Nanobody variants against a bacterial GIY-YIG domain-containing protein

This site on a bacterial GIY-YIG domain-containing protein mixes two kinds of chemistry. Leucine, isoleucine, valine and alanine side chains lie along a helix and a neighboring strand, with arginines and glutamates among them. A binder has to cover nonpolar surface while leaving each nearby charge either a partner or access to water.

Target sequence: MTVDILRPAWVYIVECADGTLYTGWAYDPDARARRHNSGQGAKYTRSRLPVRLVYREAVPDATAARKREYALKQLSRPAKLALIANELTANET

Starting nanobody: QLQLVESGGGLVQAGGSMRLSCAASRNVDRYIMGWHRQAPGKQRELVAKIYLEYTDYADSVKGRFTISRDNTKNTVYLQMNSLKVEDTAVYYCAARENDRSEAYWGQGTQVTVSS

Co-folded model of the target and the binder:
Amino acid sequence: MTVDILRPAWVYIVECADGTLYTGWAYDPDARARRHNSGQGAKYTRSRLPVRLVYREAVPDATAARKREYALKQLSRPAKLALIANELTANET
Amino acid sequence: QLQLVESGGGLVQAGGSMRLSCAASRNVDRYIMGWHRQAPGKQRELVAKIYLEYTDYADSVKGRFTISRDNTKNTVYLQMNSLKVEDTAVYYCAARENDRSEAYWGQGTQVTVSS
Repeated sequence: MTVDILRPAWVYIVECADGTLYTGWAYDPDARARRHNSGQGAKYTRSRLPVRLVYREAVPDATAARKREYALKQLSRPAKLALIANELTANET
Repeated sequence: QLQLVESGGGLVQAGGSMRLSCAASRNVDRYIMGWHRQAPGKQRELVAKIYLEYTDYADSVKGRFTISRDNTKNTVYLQMNSLKVEDTAVYYCAARENDRSEAYWGQGTQVTVSS
């Protein structure tokens, strides 16, 4: 039995070249964004390259990540933009 | 290196209007851009922000201030109407590309609202 209890995961949003947003999860969101940009990512993003990582949120594990990813995918575009903009502003001094 | 230069500040009577400009040294179309202000003895506070078509404002300025941008000029604006004495502050433009970047800040422009 492999114990992977506290392996942090991330829910993330990338902004595509056409301005649309794609939501996913990964253990390494930077590596996943590079994979999108190499054409090895999702079908949605392959036709909308390049993508930029614009939001990431740490969660405790993959189960939490899948649940959170589902919740983020249900947000309207205005709500996603607000989420992105509020996270970035919260990091300013 | 991104440089931000604010302009348009000065002295204005209460009830008046003023427009601030923030000129960026390169394309900032995909950045979150913001206006902050710092009154004497107070902490710097967010006034308005814009990211793509999304805008938001501090409660104290809603309905009076409007943030906008002209991407052909790499410039962000803050239109300030119905100015009040409590709007007196140094106003700063800020830009952030993503959550991993440090914000870029302009030098600030003084706005003084007299009664």

Every structure and outcome here is computed, and none is measured. Numbering is sequential along each chain rather than by an antibody scheme. Mutations are always in the binder, and each variant is compared with the baseline, the best design so far.

The first variant combines Y51F, N98I and R100Q. In CDR2, Tyr51 hydrogen-bonds to target Glu15 and rests against Leu81 and Ile84. In CDR3, Asn98 only grazes the target, while Arg100 forms a salt bridge with target Asp30 and lies against the like-charged Arg56. The combination is predicted to be very harmful, and no reliable pose emerges. Losing the tyrosine hydroxyl or the salt bridge could be responsible, but the effects cannot be separated.

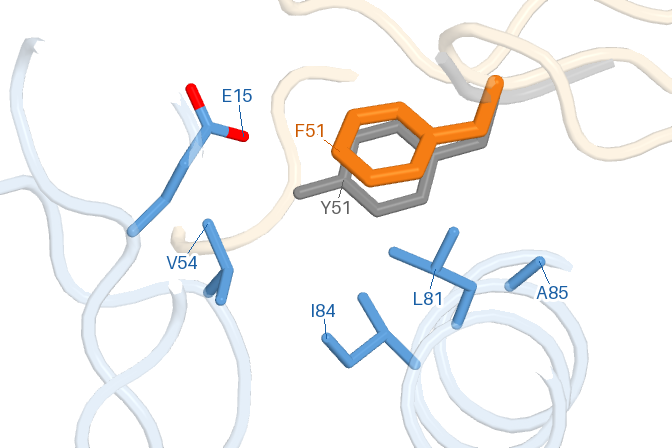
Y51F laid onto the baseline pose, with the old side chain gray, the new one orange, and target residues including Glu15, Leu81 and Ile84 blue. The close-ups each come from a single predicted structure, whose polar contacts are dashed; a bond that most other predictions lack is treated as absent in the text.

D29G removes the side chain of a CDR1 aspartate that has no steady target contact. Predicted affinity decreases sharply, and the binder cannot be placed with confidence. The contacts do not explain this, though glycine may loosen the loop.

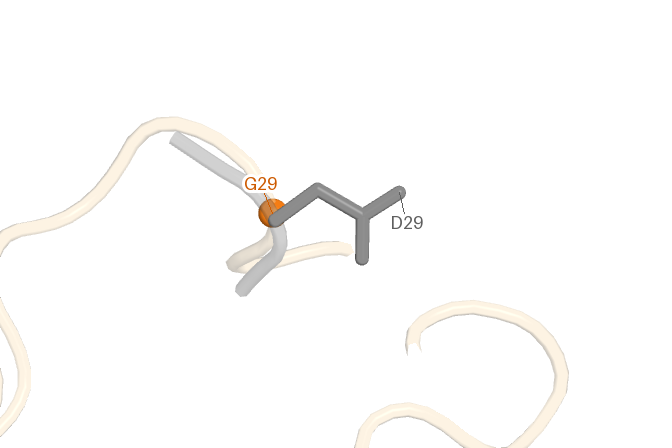
D29G, with no target residue close enough to draw.

R30A and R96L replace two arginines. Arg30 in CDR1 pairs with target Glu15 and hydrogen-bonds to the backbone of Cys16 and Ala17. Arg96 in CDR3 hydrogen-bonds to the backbone of target Leu88 and touches Asn91. The predicted effect is strongly negative, with no dependable pose. Neither new side chain can form those polar bonds, which is a plausible cause.

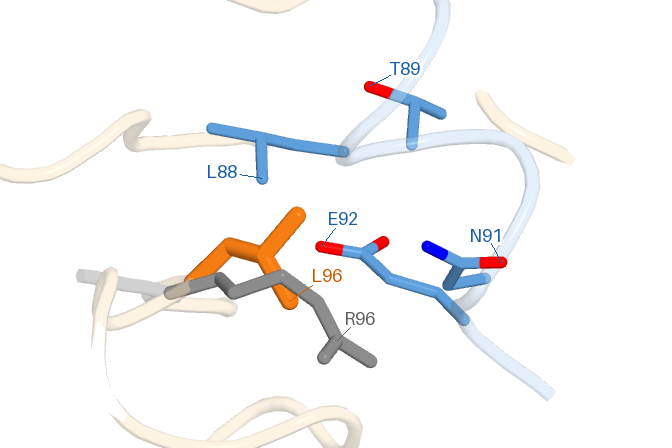
R96L laid onto the baseline pose near target Leu88, Thr89, Asn91 and Glu92.

E53L and E97Q each remove a negative charge. Glu53 in CDR2 forms a salt bridge with target Arg77 and touches Leu81, while Glu97 in CDR3 bonds to target Arg52 through its own backbone. This variant is predicted to bind far more weakly, and its placement is uncertain. Glutamine could keep a backbone bond, so the lost salt bridge is the likelier cause, although neither mutation is tested alone.

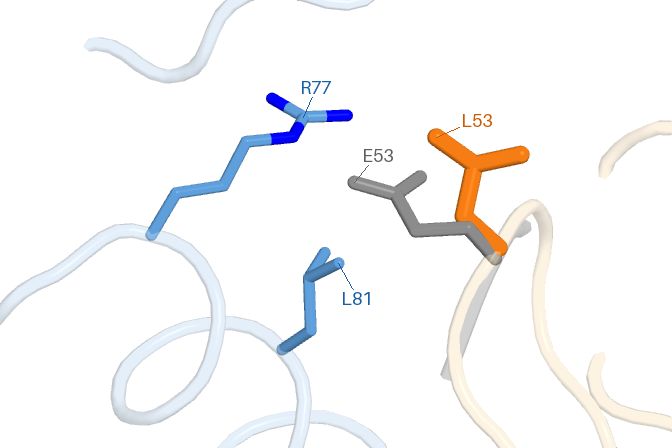
E53L laid onto the baseline pose beside target Arg77 and Leu81.

Next come R30H and L52R, still on the starting design. Binder Arg30 holds the salt bridge to target Glu15, and Leu52 in CDR2 only brushes target Glu15, Arg77 and Leu81. Predicted affinity increases, and this variant becomes the baseline. The binder's new Arg52 takes over the bridge to Glu15 and lies along Leu81, while His30 rests on the target's own Arg52. Binder Tyr51 and Glu97 lose their hydrogen bonds, and Arg96 no longer leans on target Leu88. Reaching Glu15 from CDR2 may be favorable because one side chain both pairs the charge and covers part of the helix.

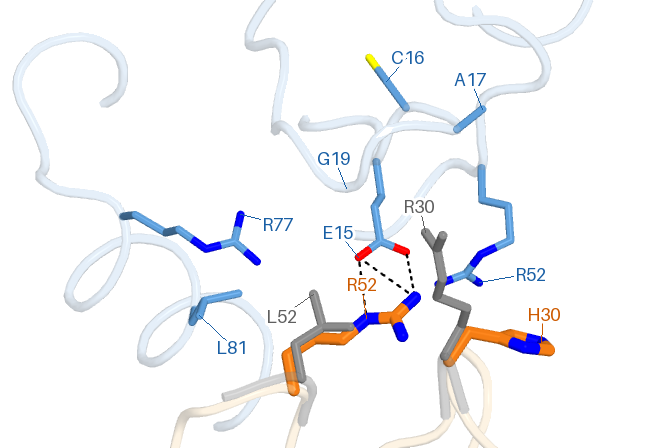
R30H and L52R with target residues including Glu15, Arg52, Arg77 and Leu81.

R52K puts lysine in place of the binder arginine that now contacts target Glu15 and Leu81. The swap is predicted to be harmless but brings no clear gain, so arginine stays. Lysine keeps both contacts, and binder Glu53 settles against target Arg77. A positive charge on a long aliphatic stem appears sufficient here.

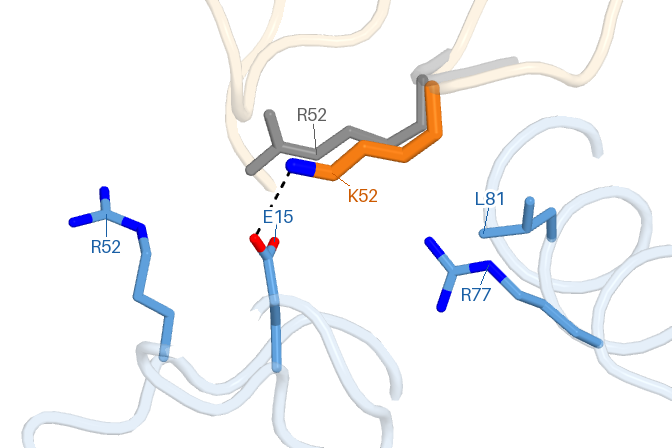
R52K with target Glu15, Arg52, Arg77 and Leu81.

D29G, H30R and N98P are made together. Asp29 still has no steady contact, His30 rests on target Arg52, and Asn98 skims target Leu53 and Leu88. The predicted effect is positive, and all three mutations enter the baseline. Pro98 fits against target Val54 and Ile84, Arg30 lies on target Arg52 despite their like charges, and Gly29 stays out of contact. Binder Lys49 and Arg96 gain hydrogen bonds to the target backbone at Ala85 and Glu87, respectively, and Tyr54 gains one to target Asn86. Some contacts go, including the bridge from binder Arg100 to target Asp30. Proline may stiffen CDR3 while covering nonpolar surface, but it cannot take sole credit. D29G was predicted to be very harmful alone, so its effect seems to depend on the surrounding sequence.

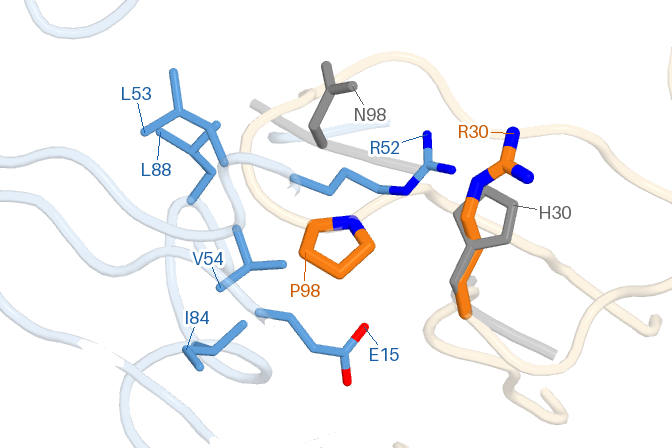
N98P and H30R with target residues including Arg52, Val54 and Ile84.

Y54M replaces the CDR2 tyrosine that covers target Leu81, Ala82 and Ala85 and hydrogen-bonds to Asn86. Predicted affinity decreases greatly. Methionine still reaches Leu81 and Ala82 but loses Ala85 and Asn86. This stretch of helix seems to suit a broad ring with a polar tip better than a slim, flexible chain.

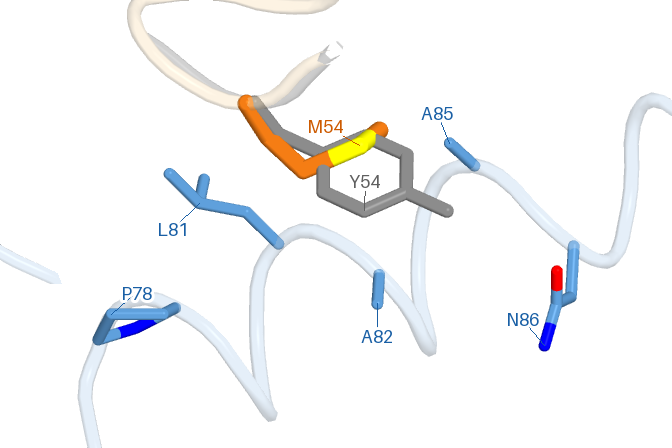
Y54M with target Pro78, Leu81, Ala82, Ala85 and Asn86.

R30L, E53Q and P98W alter all three CDRs. Arg30 touches target Arg52, Glu53 pairs with target Arg77, and Pro98 sits on target Val54 and Ile84. The set is predicted to be very harmful and yields no trustworthy pose. Glutamine gives up the charge pair and tryptophan may be too large for the proline's place, though any of the three could contribute.

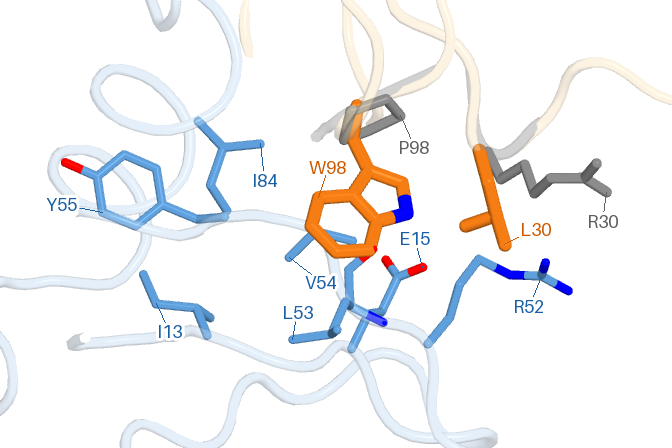
P98W and R30L laid onto the baseline pose near target Arg52, Val54 and Ile84.

R30T and Y51H change the arginine lying on target Arg52 and the tyrosine that now covers target Leu81, Ile84 and Ala85. The variant is predicted to bind much more weakly, without a settled pose. Histidine, being smaller and more polar, may cover the helix poorly, but its effect is entangled with that of threonine.

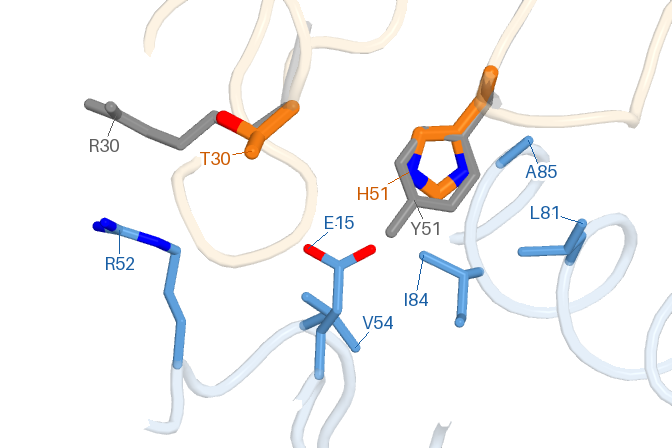
Y51H and R30T laid onto the baseline pose near target Arg52, Leu81, Ile84 and Ala85.

M33V shortens a CDR1 residue that makes no lasting contact with the target. Predicted affinity is essentially unchanged, and the baseline keeps methionine. Valine also stays out of the interface, which probably explains the tolerance. The backbone of binder Arg30 gains a hydrogen bond to target Arg52 without evident benefit.

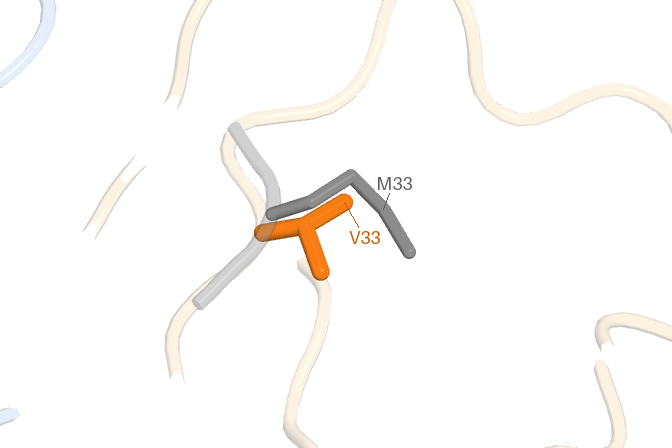
M33V, with no target residue near enough to show.

D99L and A103D both fall in CDR3. Asp99 has a salt bridge to target Arg56 and a backbone-to-backbone hydrogen bond with Val54, while Ala103 has no steady contact. The predicted effect is neutral, and neither mutation is kept. Leu99 gives up those polar bonds and lies along the target strand from Leu53 to Arg56. Asp103 finds no partner, and binder Arg96 loses its bond to target Glu87. The new packing may roughly offset the losses.

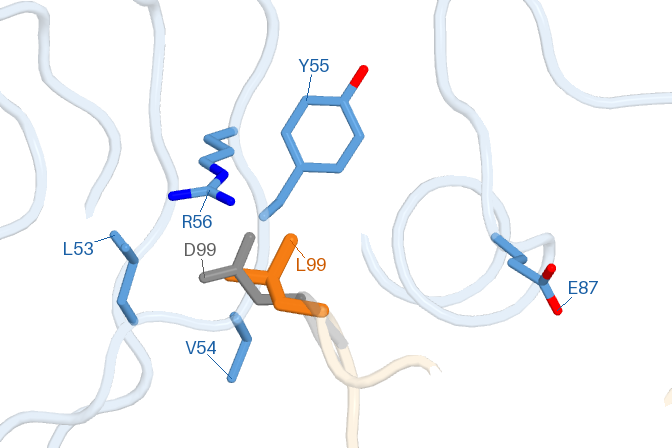
D99L with target Leu53, Val54, Tyr55, Arg56 and Glu87.

D99M changes only that aspartate, the partner of target Val54 and Arg56. The variant is predicted to bind more tightly and becomes the baseline. Met99 lies across target Leu53, Val54, Tyr55 and Arg56, suggesting that covering this strand can outweigh the salt bridge. Leucine reaches the same residues, so its lack of gain may reflect its branched shape or the accompanying A103D.

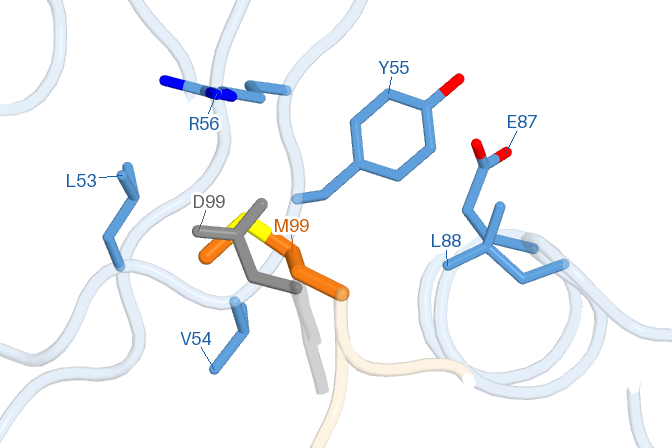
D99M with target Leu53 through Arg56, Glu87 and Leu88.

K49Y and Y51L are both in CDR2. Lys49 hydrogen-bonds to target Asn86 and the Ala85 backbone and pairs with Glu92, while Tyr51 covers target Leu81, Ile84 and Ala85. The predicted effect is strongly negative, and no convincing pose remains. Tyrosine cannot supply the lysine's charge, and leucine lacks the flat ring, so either loss could matter.

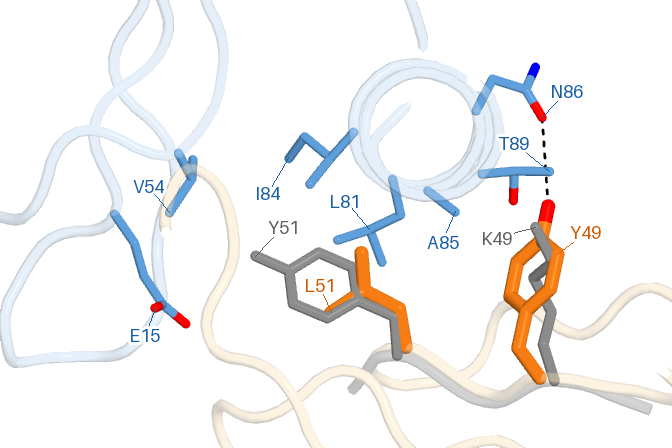
Y51L and K49Y with target residues including Leu81, Ile84, Ala85 and Asn86.

P98G removes the ring that sits on target Val54 and Ile84. Predicted affinity decreases steeply. Glycine makes only glancing contact with target Arg52, Leu53 and Leu88, and the pose shifts. Binder Ile32 gains contact with target Leu88 and Thr89, but Lys49 and Tyr51 lose their hold on target Ala85, and Glu53 no longer rests against target Arg77. This single mutation supports a role for proline itself, probably through both packing and loop rigidity.

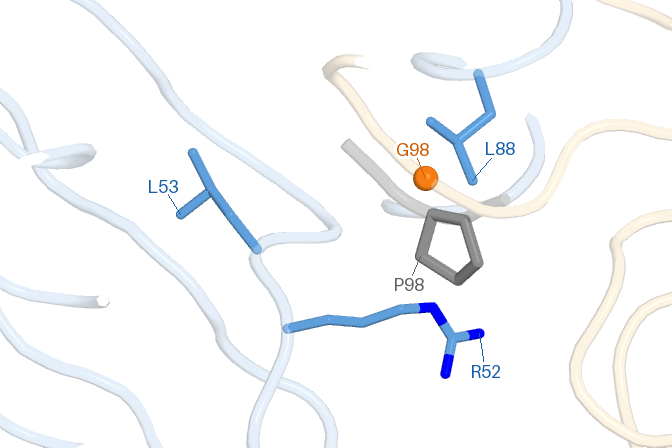
P98G, with the old binder laid onto the new pose, near target Arg52, Leu53 and Leu88.

Y51K and M99F replace the tyrosine on the target helix and the methionine on the target strand. The pair is predicted to be very harmful, leaving no reliable pose. Lysine would bring a charge onto nonpolar surface, and phenylalanine may be too rigid to follow the strand, but their separate effects are unknown.

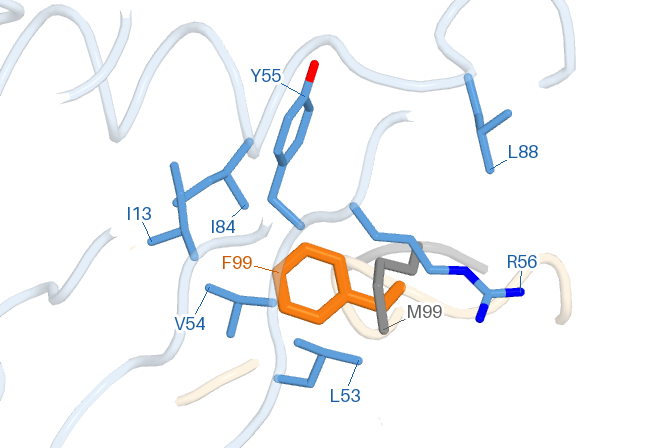
M99F laid onto the baseline pose near target Leu53 through Arg56, Ile84 and Leu88.

The best design overall is the baseline reached with D99M. It differs from the start by D29G, L52R, N98P and D99M, with position 30 back to arginine. It is predicted to bind far more tightly than the start, and its interface is modelled with confidence.

Final nanobody: QLQLVESGGGLVQAGGSMRLSCAASRNVGRYIMGWHRQAPGKQRELVAKIYREYTDYADSVKGRFTISRDNTKNTVYLQMNSLKVEDTAVYYCAAREPMRSEAYWGQGTQVTVSS

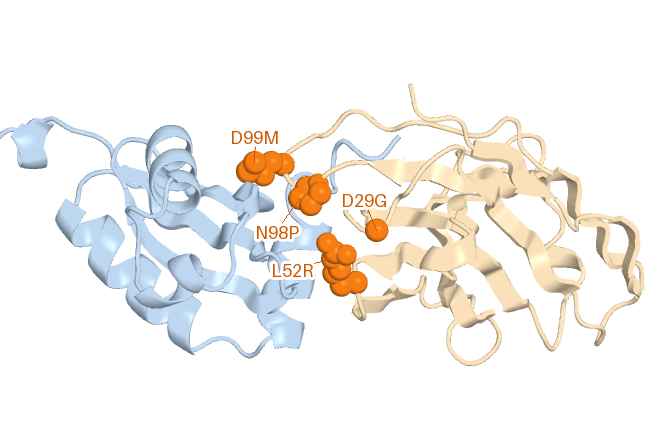
The final complex, with the target pale blue, the binder pale orange, and side chains that differ from the start as orange spheres.

The predictions favor a binder that covers the target helix with CDR2 and the adjacent strand with CDR3. On the helix, they favor tyrosines at binder positions 51 and 54, the latter also bonding to target Asn86. Toward the strand, they favor proline at 98 and a flexible nonpolar side chain such as methionine at 99. Complementary charges surround this packing: arginine or lysine at binder position 52 for target Glu15, glutamate at 53 for target Arg77, and Lys49 and Arg96 for target Glu92 and the nearby backbone.

The clearest changes to avoid are methionine at binder position 54 and glycine at 98, each predicted to be very harmful alone. Every variant that replaces Lys49, Tyr51, Glu53 or Arg96 also fares badly, though always alongside other mutations. Positions outside the interface need care too, since the predictions tolerate valine at 33 but accept glycine at 29 only in the company of other changes.